Designing a nanobody against a PaaI family thioesterase

A protein surface that mixes oily and charged side chains poses a double problem. A binder can gain by hiding nonpolar surface from water, but any polar group it buries along the way loses its water and needs a new partner. Our target, a PaaI family thioesterase from Sphingomonadaceae, presents such a mixture across its helices, strands and loops. The binder is a 122-residue nanobody, with three variable loops called CDR1, CDR2 and CDR3.

Target sequence: MIVRLDPDGRARTRMFPERRHTNLADNLHGGTILSLIDVSLFSCSRMFGLIEAGTSVTLDLSVQFLGAGKADQPLDAVAELLKETRRLLFLRGLVEQDGEAIAAYSGTIRKPTAR

Starting nanobody: QVQLQESGGGLVQAGGSLRLSCAASGNIDNIISMGWYRQAPGKERELVAGIRVVGSTKYADSVKGRFTISRDNAKNTVYLQMNSLKPEDTAVYYCAVRQFVDTETGKKKRYWGQGTQVTVSS

The predicted pose of the binder on its target:
């Protein structure tokens, strides 16, 4: 997976799904989309500079599946920070492919304990 | 590589105001933060104000309440509004960006503008 900070202040996590990630109708499995979303919450928090590498915990994740994804083209989770507290990060994002929304999500991350 | 264009410096009377601008162009992906440093003659360069990509801000104690940093994401431009200027604010002001140079390793680098002179007369 590839991670980037976009110029607009959002963080982008990209994967390239393959045929093994599809169901019998040639659509991406919901589990593949959920895996990208889970990685996105952690990766964008690191890229925003809000956590160091280490253990963080997803406390809450809500996902709306909006459309079908396809193999053999880029699949992006694009996330933004909604709020930061001492212990928590509140994030939202959109999974996109070829200009189309595939899923929308929100999540809460507990930051690692300070050393 | 990212390129930084600074503007807005000059000569101003004590108690006056200036607004500095810094436009980023070229490789503008992976910018973590933008900000302003200053260096007075005979002193080391010091942080004045910074703004992270997520919008949070940080200020040197000597400028809190007088200076405000802001960012226009659409223009990739950061601003420093400097109010109630004092002679001790006289310095060369440098725009800086902090950017990932390798997202796999997390390696970061800071890039500097050319600097703009701010002179506050009594």
């Amino acid at each position: 997976m590839i991670v980037r900070l976009d110029p607009d202040g959002r963080a982008r996590t990209r994967m390239f799904p393959e045929r093994r990630h599809t169901n019998l109708a040639d659509n991406l499995h919901g589990g593949t989309i959920l895996s990208l979303i889970d990685v996105s919450l952690f990766s964008c928090s690191r890229m925003f500079g809000l956590i160091e590498a280490g253990t963080s915990v997803t406390l809450d994740l809500s996902v709306q599946f909006l459309g079908a994804g396809k193999a053999d083209q880029p699949l992006d989770a694009v996330a933004e920070l909604l709020k930061e507290t001492r212990r928590l990060l509140f994030l939202r994002g959109l999974v996109e492919q070829d200009g189309e929304a595939i899923a929308a999500y929100s999540g809460t991350i507990r930051k690692p304990t300070a050393r | 590589q990212v390129q930084l264009q600074e503007s807005g410096g000059g000569l101003v009377q004590a108690g006056g105001s200036l607004r500095l601008s810094c436009a980023a162009s070229g490789n503008i992906d992976n910018i973590i933060s933008m900000g302003w440093y200053r260096q007075a003659p005979g002193k080391e360069r010091e942080l004045v104000a910074g703004i992270r990509v997520v919008g949070s801000t940080k200020y040197a104690d000597s400028v809190k309440g007088r200076f405000t940093i802001s960012r226009d994401n659409a223009k990739n431009t950061v601003y420093l509004q400097m109010n109630s200027l004092k002679p001790e604010d006289t310095a060369v002001y440098y725009c800086a960006v902090r950017q990932f140079v390798d997202t796999e390793t997390g390696k970061k680098k800071r890039y500097w503008g050319q600097g703009t002179q701010v002179t506050v007369s009594s």

No experimental measurements enter here; structures and binding effects alike are predicted by computation. Residues are numbered sequentially along each chain, not by an antibody scheme. Every change is made in the nanobody, and each mutant is compared with the parent sequence, meaning the best design so far. The starting nanobody has no reliably predicted position on the target.

1. Valine in place of Ile28, in CDR1, ranks about the same as the parent sequence. Both side chains are nonpolar and branch at the beta carbon, so this is a mild chemical change. Neither design is placed reliably enough to assign contacts, and isoleucine stays.

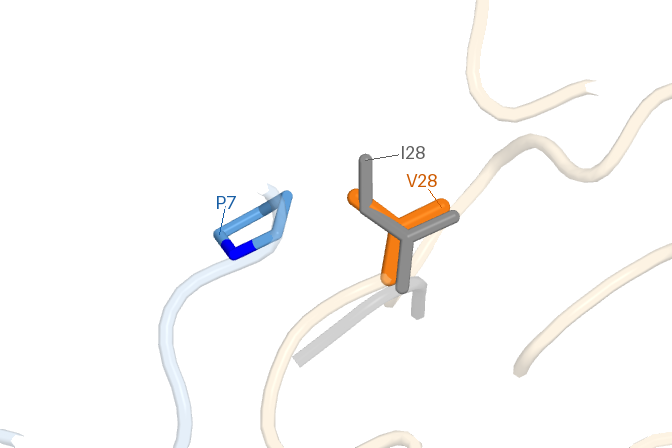
Valine in place of Ile28 near target Pro7, with the old side chain gray, the new one orange and target residues blue, as in all the close-ups. Throughout, dashed lines are the polar contacts of just the one model drawn; some don't hold up in repeat predictions, and the text doesn't count them.

2. Phenylalanine in place of Ile28, together with asparagine in place of Thr103 in CDR3, is disfavored by the calculation. One change adds an aromatic ring and the other trades a hydroxyl and a methyl for an amide. With no dependable model of the complex, we cannot say which is responsible.

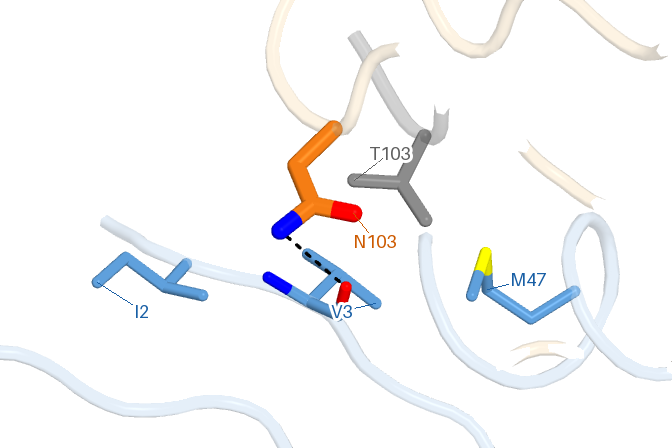
Asparagine in place of Thr103, with target Ile2, Val3 and Met47.

3. Lysine in place of Ile31, in CDR1, is expected to reduce affinity. A flexible, positively charged chain replaces a compact hydrocarbon. This might disturb the loop itself, but the binding geometry is too uncertain to supply an explanation.

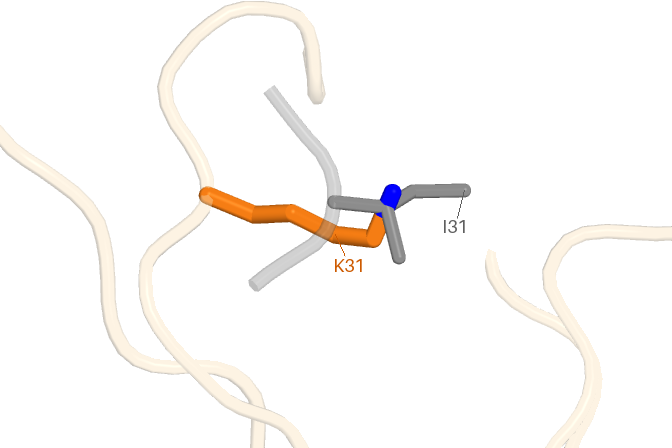
Lysine in place of Ile31, with no target residue close enough to be drawn.

4. With phenylalanine in place of Asn30 in CDR1 and tyrosine in place of Val54 in CDR2, the mutant ranks worse. Aromatic rings offer plenty of surface to bury, provided they meet a surface that fits them. These produce no well-defined complex, and their effects cannot be separated.

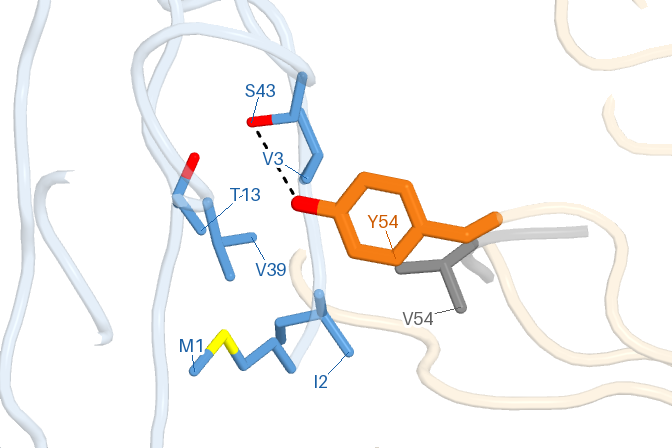
Tyrosine in place of Val54, with the old binder laid onto the new pose, near target residues including Val3, Val39 and Ser43.

5. Leucine in place of Ile28 and alanine in place of Asp29, both in CDR1, leave the ranking essentially unchanged. The pair reshapes one nonpolar side chain and removes a negative charge. The nanobody's placement remains unresolved, and the parent sequence is retained.

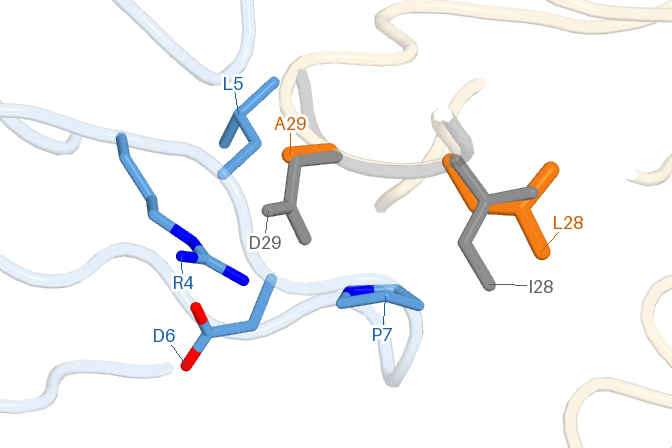
Leucine in place of Ile28 and alanine in place of Asp29, with target Arg4, Leu5, Asp6 and Pro7.

6. Asparagine in place of Val54, in CDR2, is disfavored. Because this change comes alone, it shows that the calculation prefers valine here to a polar amide of similar size. Lost nonpolar surface is a possible reason, though there are no trustworthy contacts to check it against.

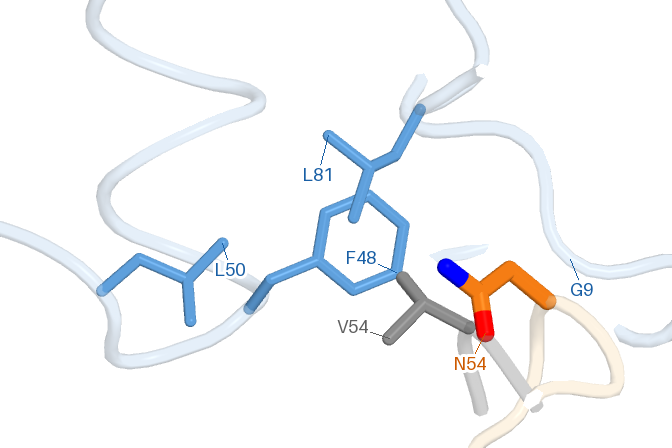
Asparagine in place of Val54, with target Gly9, Phe48, Leu50 and Leu81.

7. Serine in place of Asp29, in CDR1, is expected to leave affinity about where it was. As in mutant 5, removing the carboxylate makes little difference to a design whose position on the target is undetermined. Aspartate stays.

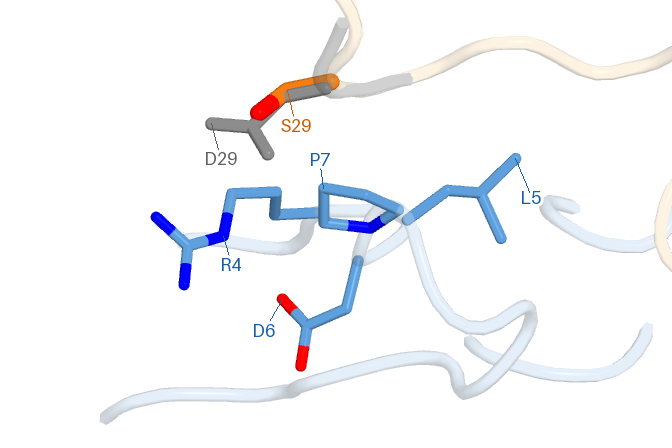
Serine in place of Asp29, with target Arg4, Leu5, Asp6 and Pro7.

8. Leucine in place of Phe100, in CDR3, ranks worse. The side chain remains hydrophobic but becomes shorter and loses its flat ring. That suggests size or shape matters at this position, although neither design yields contacts we can rely on.

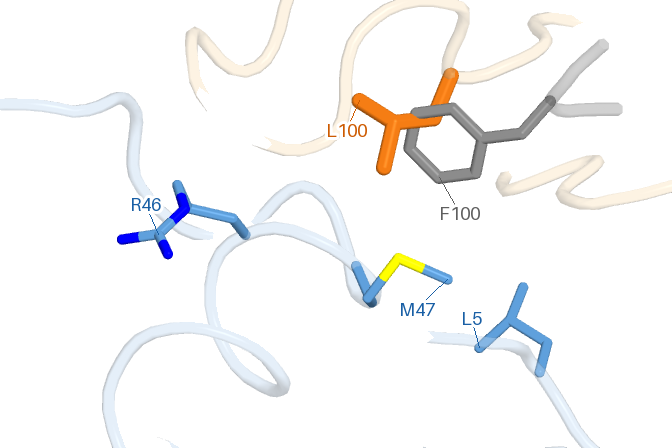
Leucine in place of Phe100, with target Leu5, Arg46 and Met47.

9. Tyrosine in place of Arg52 and phenylalanine in place of Val53 are together expected to reduce affinity. They remove a positive charge from CDR2 and put bulky rings side by side. The predicted arrangement is again unreliable, so neither change can be singled out.

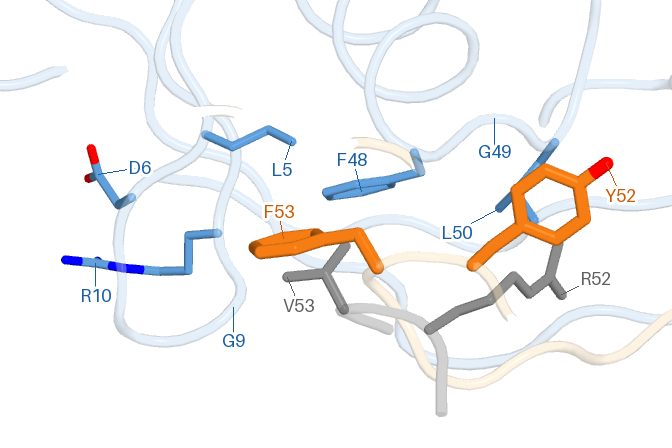
Tyrosine in place of Arg52 and phenylalanine in place of Val53, with target residues including Leu5, Gly9, Phe48 and Leu50.

10. Proline in place of Arg52, in CDR2, is disfavored by the calculation. Proline restricts the backbone and has no amide hydrogen to donate, so it may distort the loop. This is an inference from general chemistry, since no firm interface is available.

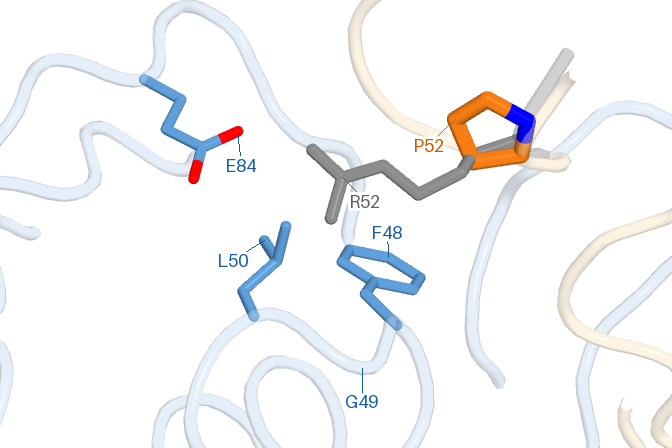
Proline in place of Arg52, with target Phe48, Gly49, Leu50 and Glu84.

11. A mutant with aspartate in place of Asn30 in CDR1 and leucine in place of Val54 in CDR2 ranks worse. The changes look conservative, yet one adds a charge and the other moves a branch point away from the backbone. No secure placement emerges to explain the result, and the starting design remains the parent sequence.

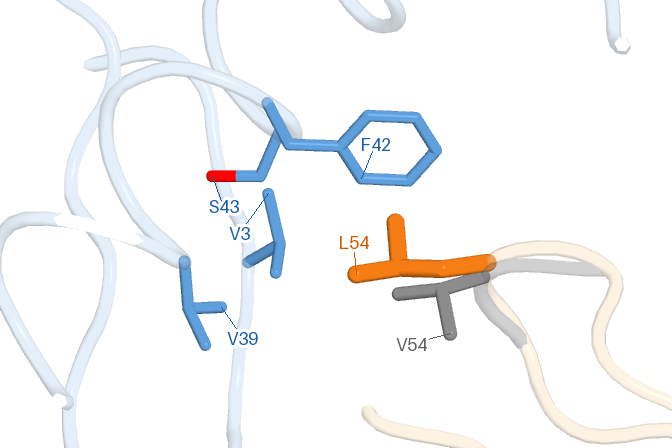
Leucine in place of Val54, with the old binder laid onto the new pose, near target Val3, Val39, Phe42 and Ser43.

12. Tyrosine in place of Phe100, in CDR3, ranks far better and is carried forward. The complex is now predicted with confidence. The ring lies against target Leu5 and Met47, and the tyrosine hydrogen-bonds to the target backbone at Arg46 and Met47. The only chemical addition is a hydroxyl, which plausibly fixes the ring in one position by giving it specific polar partners. This reading fits the series at position 100: leucine offers neither ring nor hydroxyl, phenylalanine offers the ring, and tyrosine offers both.

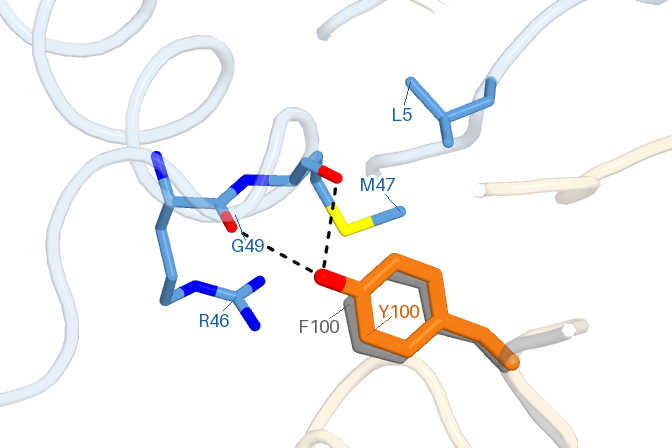
Tyrosine in place of Phe100, with target Leu5, Arg46, Met47 and Gly49.

13. Valine in place of Ile28 in CDR1, combined with lysine in place of Arg52 in CDR2, is expected to reduce affinity. Valine rests on target Pro7 just as isoleucine does. Arginine, however, forms a salt bridge with target Glu84, whereas lysine only grazes target Gly49, and the neighboring Val53 loses its contact with target Phe48. The CDR2 change is the likelier cause, though it is not tested alone. Keeping a charge evidently does not guarantee keeping its partner.

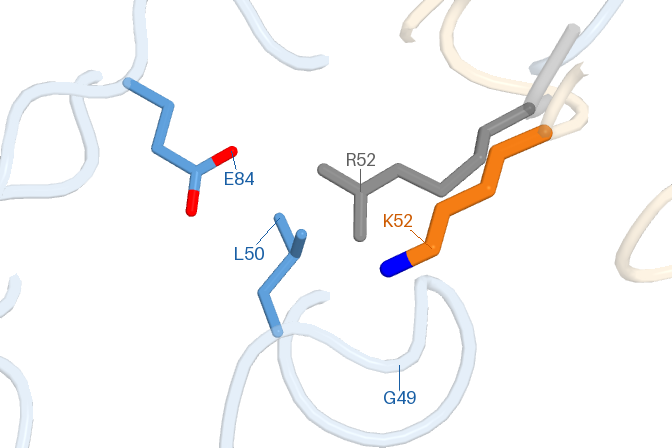
Lysine in place of Arg52, with target Gly49, Leu50 and Glu84.

14. Tryptophan in place of Asp29 in CDR1 and tyrosine in place of Val53 in CDR2 are strongly disfavored. In the parent sequence, Asp29 forms a salt bridge with target Arg4, and Val53 fits against target Gly9 and Phe48. The mutant no longer has a dependable binding position. The large rings may crowd places that suit smaller residues, but the loss cannot be divided between them.

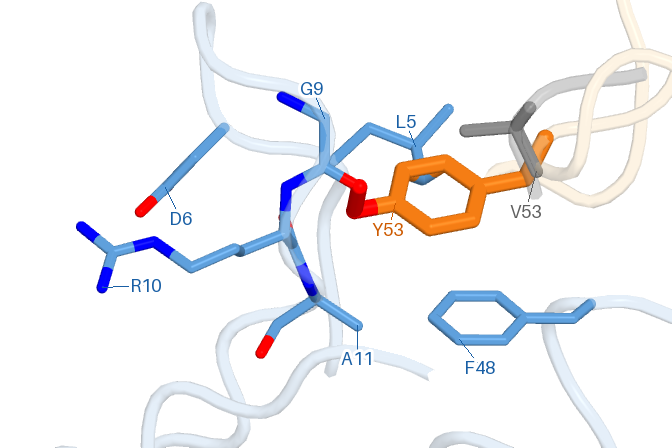
Tyrosine in place of Val53, with target residues including Leu5, Gly9, Arg10 and Phe48.

15. Leucine in place of Ile32, in CDR1, is expected to enhance affinity, and this mutant becomes the parent sequence. Isoleucine makes only glancing contact with target Leu5, while leucine settles against target Phe48. The two residues are isomers, so the gain probably comes from shape: branching one carbon farther out appears to bring the methyl groups onto the aromatic ring.

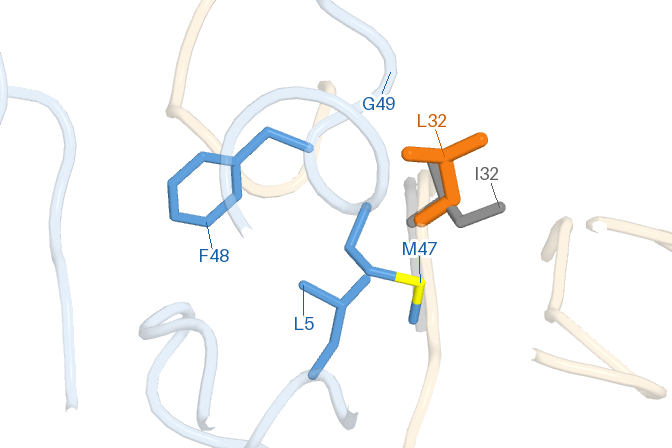
Leucine in place of Ile32, with target Leu5, Met47, Phe48 and Gly49.

16. Methionine in place of Arg52 in CDR2 and tyrosine in place of Gly106 in CDR3 are favored by the calculation, and both are kept. Glycine scarcely reaches target Arg46, whereas tyrosine lies against both Arg46 and Met47 of the target. Methionine gives up the salt bridge to target Glu84 and only brushes target Phe48. Elsewhere, a backbone hydrogen bond between binder Thr103 and target Arg46 disappears, as does a like-charge approach of binder Asp29 to target Asp6. The new aromatic contact and the relieved repulsion could each help, but neither change is isolated. We do learn that the Glu84 salt bridge is dispensable in this combination.

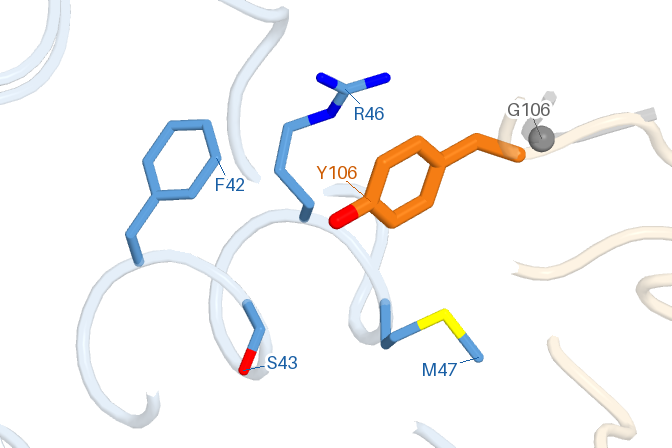
Tyrosine in place of Gly106, with target Phe42, Ser43, Arg46 and Met47.

17. Serine in place of Val53, in CDR2, ranks worse. Valine sits snugly on target Gly9 and Phe48, while the smaller, polar serine only skims these and target Leu5. Lost nonpolar contact is the likely cost. The aromatic replacements in mutants 9 and 14 also fare poorly, which is consistent with a need for modest size, although both come with a second change.

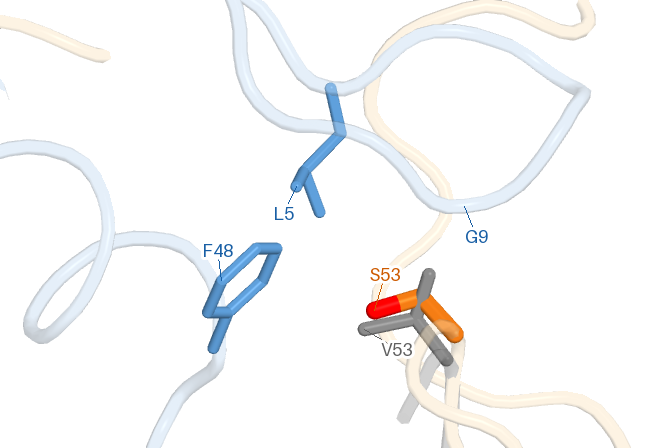
Serine in place of Val53, with target Leu5, Gly9 and Phe48.

18. Proline in place of Val54, in CDR2, is expected to reduce affinity greatly. Valine contacts target Phe48, Leu50 and Leu81. Proline keeps Phe48 and Leu81 but loses Leu50, while binder Leu32 gains contact with target Leu5. So modest a rearrangement does not readily explain so large a drop, and proline's constraint on the loop backbone may contribute.

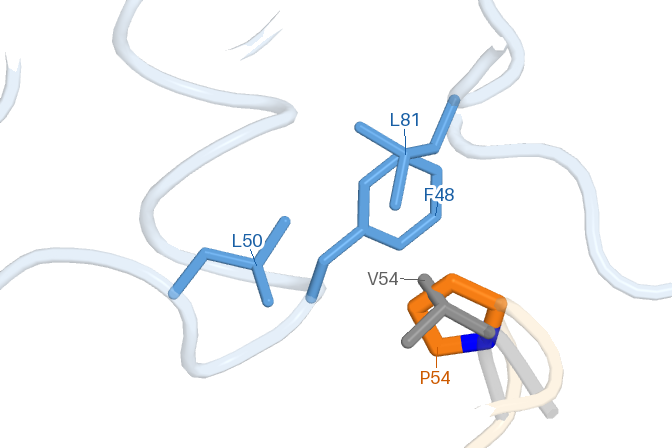
Proline in place of Val54, with target Phe48, Leu50 and Leu81.

The best design overall is mutant 16, which ranks far better than the start and has a confidently predicted interface. It carries leucine in place of Ile32, methionine in place of Arg52, and tyrosine in place of both Phe100 and Gly106.

Final nanobody: QVQLQESGGGLVQAGGSLRLSCAASGNIDNILSMGWYRQAPGKERELVAGIMVVGSTKYADSVKGRFTISRDNAKNTVYLQMNSLKPEDTAVYYCAVRQYVDTETYKKKRYWGQGTQVTVSS

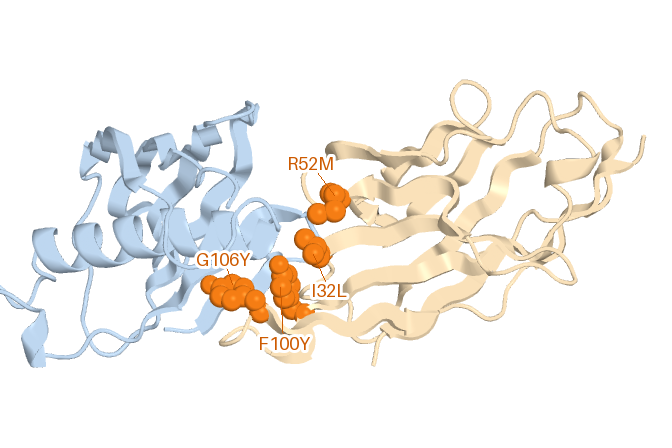
The whole final complex, with the target pale blue, the binder pale orange and the side chains that differ from the start as orange spheres.

What does this target want from a binder? The predictions favor, above all, tyrosine at binder position 100, where a ring can cover target Leu5 and Met47 while a hydroxyl finds the target backbone. They also favor tyrosine at 106, against target Arg46 and Met47, at least when paired with methionine at 52. Around target Phe48 they favor compact aliphatic side chains: leucine at 32, valine at 53, and valine at 54, which also reaches target Leu50 and Leu81.

Other contacts complete the modelled interface, though their individual value is less certain. Binder Ile28 rests on target Pro7, Asp29 pairs with target Arg4, and Asn30 lies against that arginine while hydrogen-bonding to the backbone of target Leu5. Binder Thr103 contacts target Val3 and Met47, and framework Asn73 contacts target Asp8; they hydrogen-bond to the backbone of Val3 and Asp8, respectively.

The predictions disfavor proline at 52 or 54, serine at 53, asparagine at 54, lysine at 31 and leucine at 100. Aromatic rings at 28, 29, 30 and 52 through 54 also fare badly, though only in paired changes. On this surface, the calculation favors nonpolar side chains that fit closely, anchored by hydrogen bonds to the target's backbone.